# Side-chain replacements in a minibinder against a bacterial rhodanese domain

A binder to this site on a bacterial rhodanese domain-containing protein faced a mixed chemical problem. The surface combined nonpolar side chains, charged groups and glycine-containing loops with accessible backbone. Covering nonpolar surface is generally favorable, but burying polar groups is costly unless they find new partners.

Target sequence: MSLKNITPEQAKQILESDGTAVYIDVRTEPEFVNGHVPKAVNIPVVWPDPATRQMKPNPDFVNVVSAHFSKGKRIIVGCQAGGRSQFAAELLTQDGFEDVSNMQGGFGGARDPMGRVIAPGWSQLGFPVEMESPPDRSYASLQKNVG

Starting binder, a helical miniprotein of 86 residues: ESAAERLAQRIYRRFFREDRRRLRRRLERAGASEEDAEFVANFDRFNEEVYAAFESGDEGFSADEFYRQVDSAIARFARLRRRYLA

Predicted starting complex, target first:
Amino acid sequence: MSLKNITPEQAKQILESDGTAVYIDVRTEPEFVNGHVPKAVNIPVVWPDPATRQMKPNPDFVNVVSAHFSKGKRIIVGCQAGGRSQFAAELLTQDGFEDVSNMQGGFGGARDPMGRVIAPGWSQLGFPVEMESPPDRSYASLQKNVG
Amino acid sequence: ESAAERLAQRIYRRFFREDRRRLRRRLERAGASEEDAEFVANFDRFNEEVYAAFESGDEGFSADEFYRQVDSAIARFARLRRRYLA
């Protein structure tokens, strides 16, 4: 499997210059509502499972993405620091999505175990943050339209 | 379950569970750093510890930091997988 990574600067440039591109925020619903990339849609790829203390997969992730976006859609996926969205990009690529990029550093930035910045995040770079979104970009709405 | 769901489950199992054993063996054979070998061997324990810290409400361990640590662990595992299981 190949992974296509881009920086938040590159993601911002794409989203501003290509109105057909979409940013899929694969974070949890609580994370999304507390600030996200403008015009993002929210489709969580995993959730915390308190019973096992592990992340559990959203079994509907690929189906929800497929219900709303064609395989040729230019898709950028992002999460808090880049890990969950890397997994999401692999799922989509294996399902035949042709143009999937992972935003390195995610929304909040990635750090190594010593706390050093590995990759700055969207919010750390001072890029625009949307706090409100139309209901049609929430996971609750997007999940309802899976057929 | 759909074909897409079966594929997602296979990738999830390989990424988080089954590839850990293969990756551990490859790291051992390749003489990888002790730090990387320990991370892979204890991946579930590291995740449990991060969850425990978040659940306890430790001062300074916010939801943002919890999800940063989750993402960091997943990304580190994926980099090691690409390097040693490619």

All structures and binding effects here were computed, so each is a prediction rather than a measurement. Each mutant was made from, and compared with, the best design so far, called the reference. Replacements always refer to the binder, and the target's residues are identified as such.

## Y12F and R81Q

Y12, in helix 1, rested against target P57 and F87, while R81, in helix 4, had no persistent partner. In the Y12F/R81Q mutant, predicted recognition of the target was intact, and the reference stayed as it was. F12 kept the same neighbors, suggesting that the tyrosine hydroxyl mattered little in this background. Q81 remained unengaged.

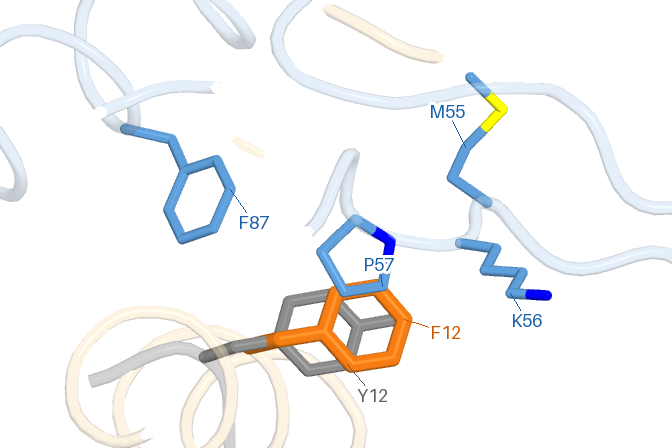
Y12F beside target M55, K56, P57 and F87, with the old side chain gray, the new one orange and target residues blue. These views use one predicted model apiece and draw its polar contacts as dashes; some don't hold up in repeat predictions, and the text doesn't count them.

## I11L, E48A and R79N

I11 lay against target F87, L91 and Q94. E48, in helix 3, grazed target T52, R53 and Q54, and R79, in helix 4, made no lasting contact. For this binder, the three replacements were predicted to help binding, and the mutant became the reference.

N79 formed a hydrogen bond to target Q86, whereas L11 lost steady contact and A48 stayed peripheral. Binder E5 and A8 settled against target P59, and E5 no longer lay near the like-charged target D60. The new hydrogen bond and reduced repulsion may have contributed, but no replacement was tested alone.

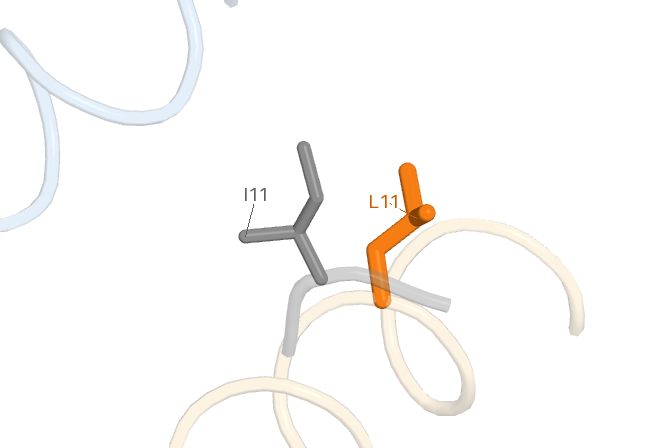
I11L, with the old binder superimposed on the new pose and no target residue near enough to draw.

## D44N and V70P

D44, in helix 3, made a backbone hydrogen bond with target Q54, and V70, in helix 4, leaned on target M55. Our calculations indicated that D44N with V70P strongly disfavored complex formation, and the mutant was discarded. No reliable binding arrangement emerged. Proline lacks the amide hydrogen needed within a helix, so distortion of helix 4 was the likelier cause, although D44N could not be excluded.

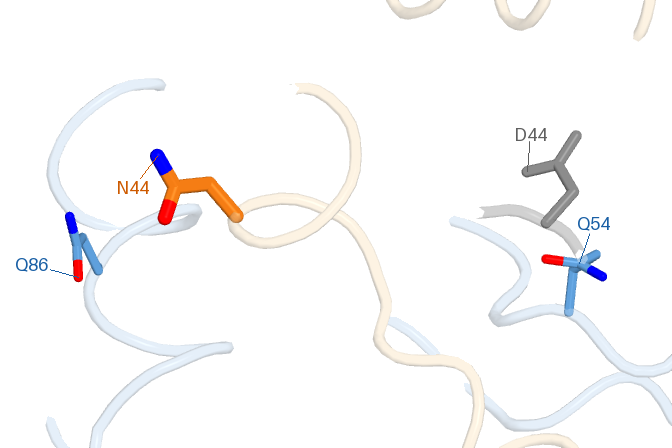
D44N near target Q54 and Q86, with the mutant overlaid on the reference pose.

## Y67F and D71R

Both positions lay in helix 4. Y67 contacted target T28, E31, P48, Q80 and R84. D71 nestled into the target's C79–R84 loop, hydrogen-bonding to the backbone of Q80, A81 and R84 and forming a salt bridge with R84. Computed against the reference, the outcome was strongly negative for binding, and neither replacement was kept.

The mutant could not be placed with confidence. Arginine probably put a long cation where backbone amides and a positive target side chain suited a compact anion. The cost of removing the Y67 hydroxyl remained unknown.

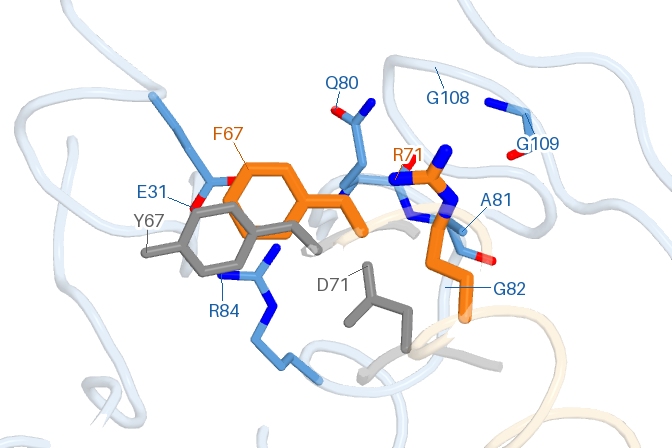
D71R and Y67F overlaid on the reference pose, among target E31, Q80, A81, G82, R84, G108 and G109.

## Y51F, R68E and I74W

Y51, in helix 3, covered target P48, D49 and R53. In helix 4, R68 lay against the like-charged target R111, and I74 against target G83 and R84. The mutant was predicted to bind far more weakly than the reference and was set aside.

Its position on the target was uncertain. Reversing the charge at 68 might have been expected to relieve repulsion, but any such benefit was hidden. Tryptophan may have been too large for the close approach to target G83, though the three effects could not be separated.

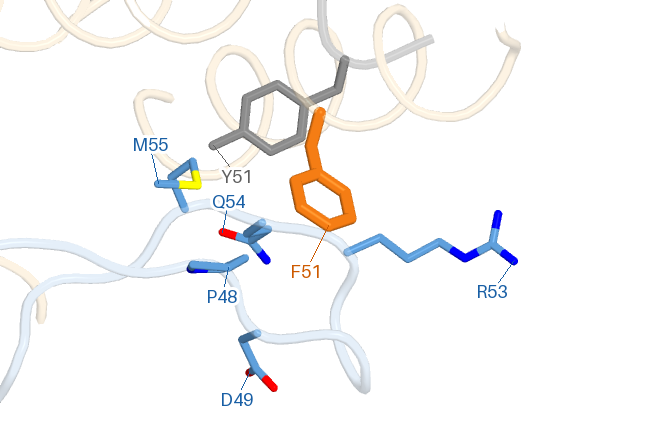
Y51F beside target P48, D49, R53, Q54 and M55.

## A8S and R81L

A8, in helix 1, touched target P57 and P59, while R81 only brushed target E90. In the A8S/R81L mutant, predicted recognition was better, and both replacements were carried forward.

S8 made only glancing contact with target V62 and L91, and L81 had no steady partner. Binder L11, however, now packed against target F87, E90 and Q94. A repositioning of helix 1 may therefore have helped, since the new side chains' own contacts did not explain the gain.

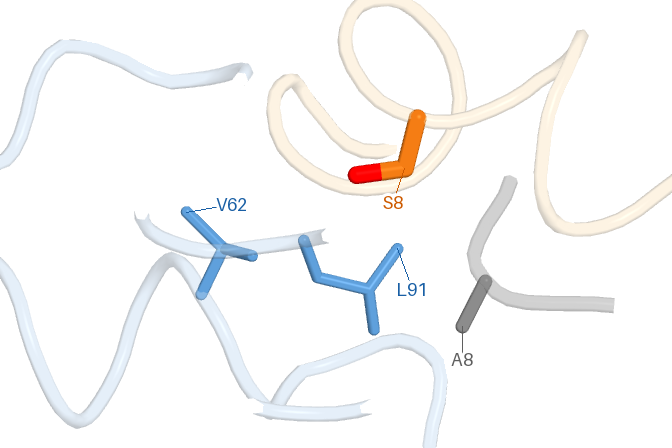
A8S near target V62 and L91, with the old binder superimposed on the new pose.

## F15L and D71E

F15, in helix 1, met target F87, and D71 held its loop hydrogen bonds and salt bridge. This pair of replacements was predicted to hinder binding severely and was rejected. The model gave no dependable complex. Glutamate preserved the charge, but its extra methylene may have displaced the carboxylate from the backbone donors. Loss of the aromatic contact at 15 could also have contributed.

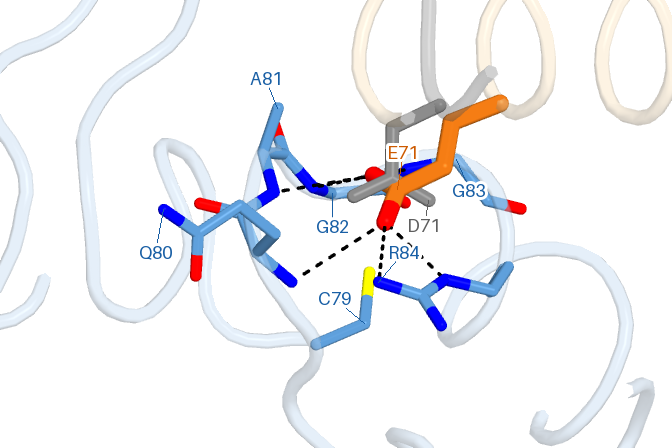
D71E at the target loop comprising C79, Q80, A81, G82, G83 and R84.

## E5D and Y67D

E5 had no stable contact by this stage, whereas Y67 lay across target T28, E31, Q80 and R84. Our calculations indicated that E5D with Y67D greatly disfavored association, so the reference stood. No trustworthy pose was obtained. Y67D was the more plausible cause, because it removed a broad ring and introduced negative charge near target E31.

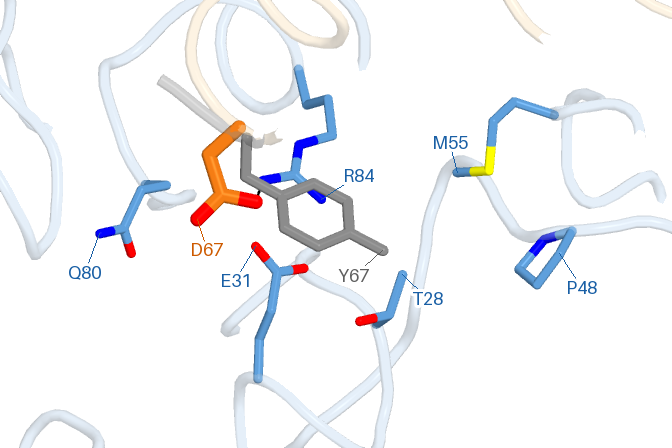
Y67D among target T28, E31, P48, M55, Q80 and R84.

## D44E, D71Y and A75L

D44 retained its backbone bond to target Q54, D71 occupied the loop, and A75, one helical turn farther on, skimmed target G83 and Q86. The computed outcome relative to the reference was sharply negative, and the mutant was dropped. Its binding geometry was unresolved. Tyrosine at 71 lacked the charge and probably exceeded the available space, and leucine at 75 may have added crowding.

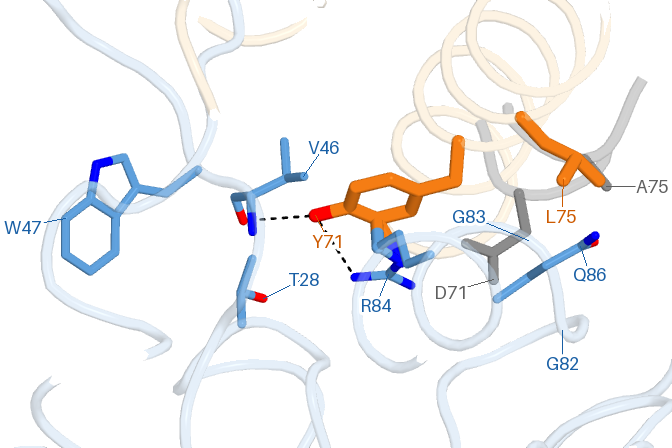
D71Y and A75L with target T28, V46, W47, G82, G83, R84 and Q86.

## Y12F and D71N

Y12 now contacted target P57, F87 and L91 and hydrogen-bonded to the backbone of target N58. D71 was still seated in the loop. Predicted binding was far weaker for the mutant than for the reference, which was retained.

No convincing complex was found. Y12F had been tolerated earlier, pointing to D71N, although Y12 had since acquired a hydrogen bond. Asparagine is nearly the size of aspartate but is neutral and exchanges an acceptor oxygen for a donor group. Shape alone thus seemed insufficient at 71.

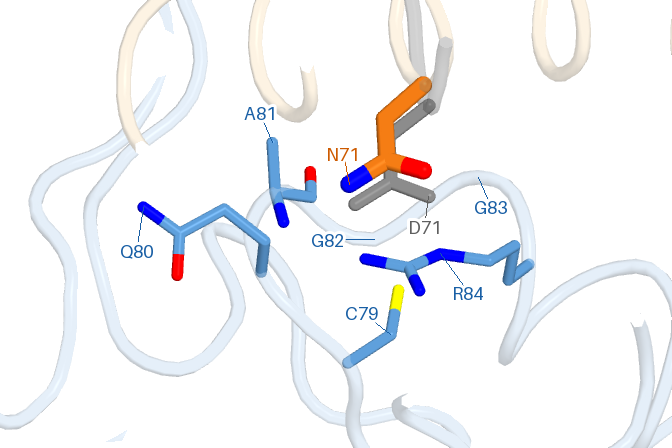
D71N overlaid on the reference pose beside target residues C79 to R84.

## E5I and S72T

Neither E5 in helix 1 nor S72 in helix 4 engaged the target consistently. In the E5I/S72T mutant, predicted recognition was essentially unchanged, and neither replacement was adopted. Both new side chains also lacked steady partners, which probably explained the tolerance.

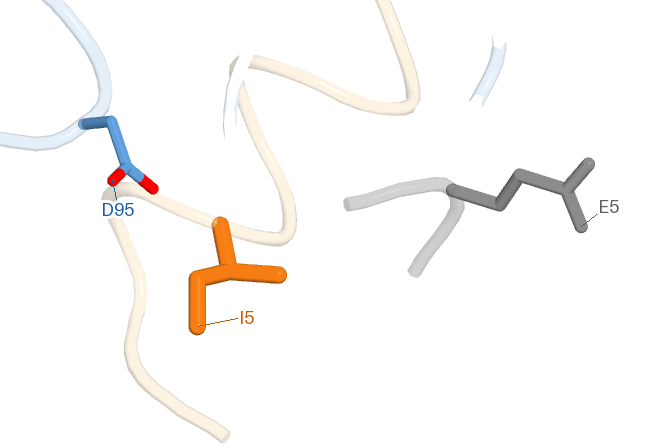
E5I near target D95, with the old binder superimposed on the new pose.

## F46R and S72Y

F46, in helix 3, had no persistent target contact, and neither did S72. Together, F46R and S72Y were predicted to help binding, and this mutant became the reference.

Y72 reached target P113, while R46 remained out of contact. Binder N47 regained a hydrogen bond to target Q54, and binder D64 made a backbone hydrogen bond with target Q80. Aromatic rings pack well on proline, so tyrosine may have extended the interface where serine and threonine fell short. An indirect contribution from F46R remained possible.

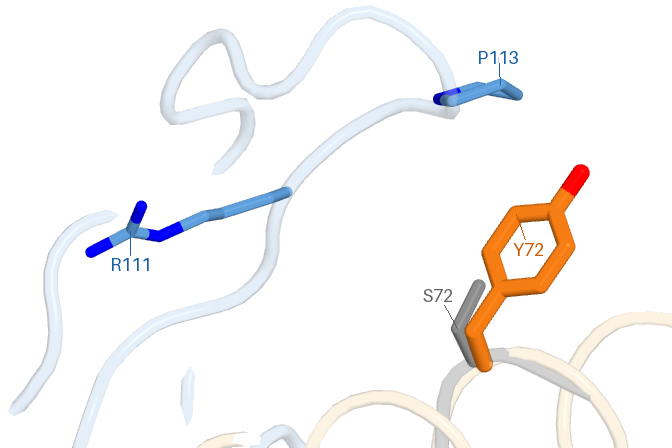
S72Y beside target R111 and P113.

## A4R and Y12L

In helix 1, A4 touched target D95, and Y12 rested on target P57 and L91. Our calculations indicated that these replacements were about neutral toward complex formation, leaving the reference in place. R4 formed no lasting contact, despite the acidic neighbor. L12 packed against target F87 and L91, suggesting that a nonpolar side chain could serve here without being aromatic.

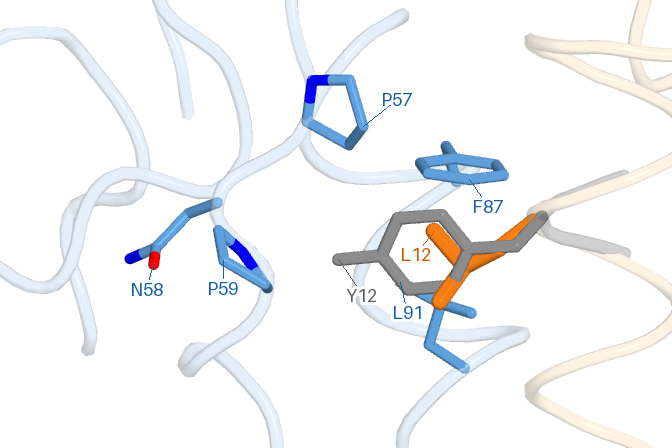
Y12L among target P57, N58, P59, F87 and L91.

## D71W and A75F

D71 bonded to the target loop and R84, while A75 lightly touched target G83 and Q86. Against the reference, the computed effect on binding was strongly negative, and the pair was abandoned. The mutant had no well-defined pose. The large rings probably crowded the loop while depriving its backbone of a carboxylate partner.

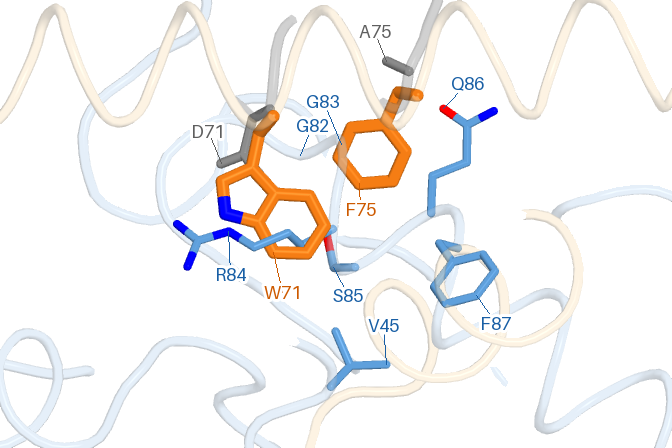
D71W and A75F overlaid on the reference pose, near target V45 and G82 to F87.

## S8A, R68K and R82L

S8 grazed target L91 and Q94. R68 packed against target A81 and R111 and hydrogen-bonded to the backbone of target G108 and G109. R82, in helix 4, formed a salt bridge with target E90. The mutant was predicted to bind more weakly than the reference and was not kept.

A8 remained marginal, and K68 preserved the backbone bonds but lost the packing on target R111. L82 could not form the salt bridge, and binder Y72 shifted from target P113 toward A81, A110 and R111. The lost ion pair was a plausible cause, though it was not isolated.

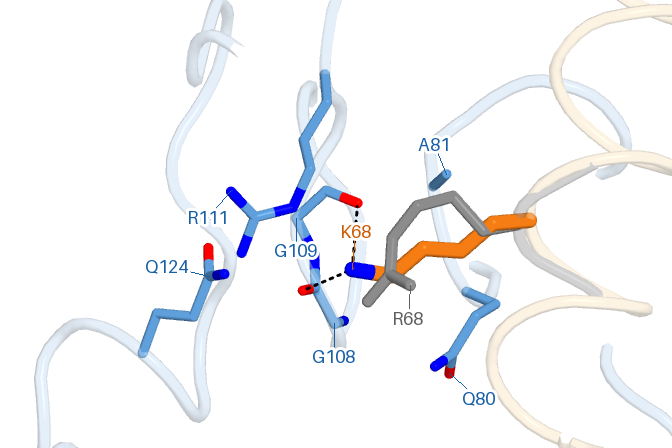
R68K with target Q80, A81, G108, G109, R111 and Q124.

## L11D and A75N

L11 lay against target F87, E90 and L91, and A75 sat at the edge of target G83 and Q86. In the L11D/A75N mutant, predicted recognition was intact, and the reference was unchanged.

D11 had no steady contact, while N75 packed on target G83. Binder Y12 and F15 lost their respective contacts with target P57 and F87, but binder Q9 gained hydrogen bonds to the backbone of target P59 and V62. Helix 1 apparently could exchange one set of interactions for another.

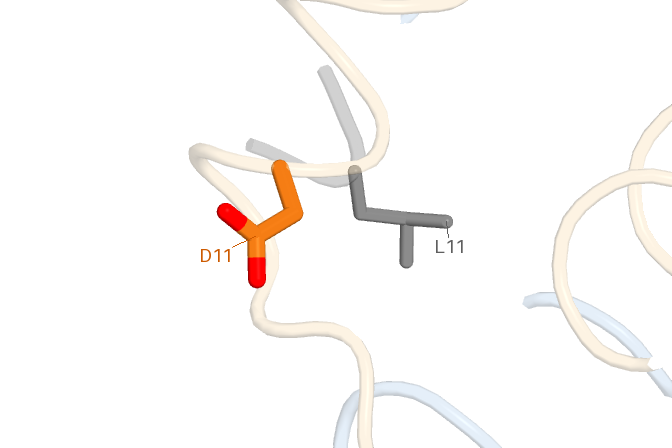
L11D, with the old binder superimposed on the new pose and no target residue within drawing range.

## L11I, N47H and D71S

L11 contacted target F87, E90 and L91, N47 in helix 3 hydrogen-bonded to target Q54, and D71 filled the loop. These replacements were predicted to hinder binding greatly and were rejected. No credible pose resulted. Because L11I restored the starting residue and the N47 bond had come and gone in earlier models, D71S was the leading suspect. Serine was probably too short, as well as uncharged.

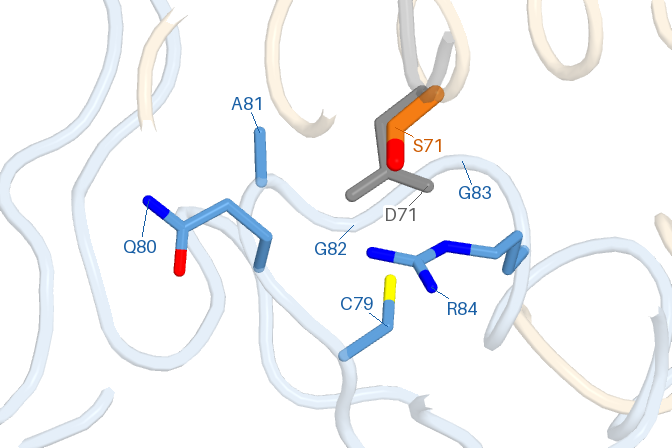
D71S overlaid on the reference pose at target residues C79 to R84.

## The resulting design

The best design was the F46R/S72Y mutant, which also carried A8S, I11L, E48A, R79N and R81L. Its predicted binding was far better than that of the starting binder, and its interface was modeled with confidence.

Final sequence: ESAAERLSQRLYRRFFREDRRRLRRRLERAGASEEDAEFVANFDRRNAEVYAAFESGDEGFSADEFYRQVDYAIARFANLLRRYLA

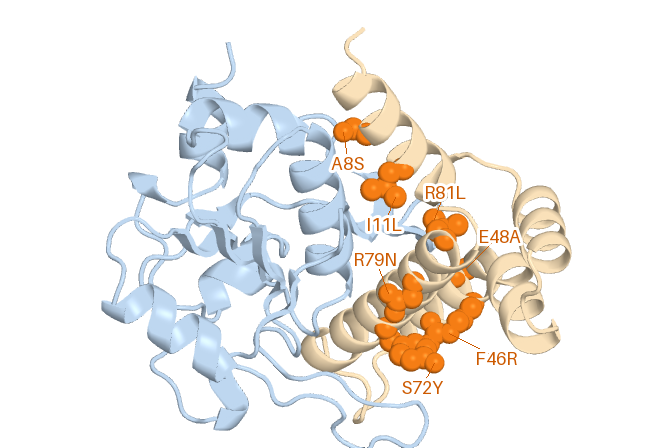
The final complex, with the target pale blue, the binder pale orange and side chains that differ from the start as orange spheres.

## What the predictions favored

Above all, the predictions favored aspartate at binder position 71, a short anion matched to the target's loop backbone and R84. Every mutant that replaced it fared far worse, although each carried other changes. Around it, the preferred designs kept tyrosine at 67 for broad packing, arginine at 68 against target G108, G109 and R111, and aliphatic residues at 70 and 74.

Farther out, the favored arrangement placed Y72 on target P113, N79 at target Q86 and R82 opposite target E90. In helix 3, D44 and N47 hydrogen-bonded to target Q54, Y51 covered target P48 to P50, and E55 paired with target R53. Helix 1 presented nonpolar side chains at 11, 12, 15 and 16 to the target's P57, F87 and L91 patch, with considerable latitude at 11 and 12.

The changes to avoid, as inferred from combined replacements, were altered charge or length at 71, proline within helix 4, an acid at 67, bulky groups at 74 or 75, and loss of the salt bridge at 82.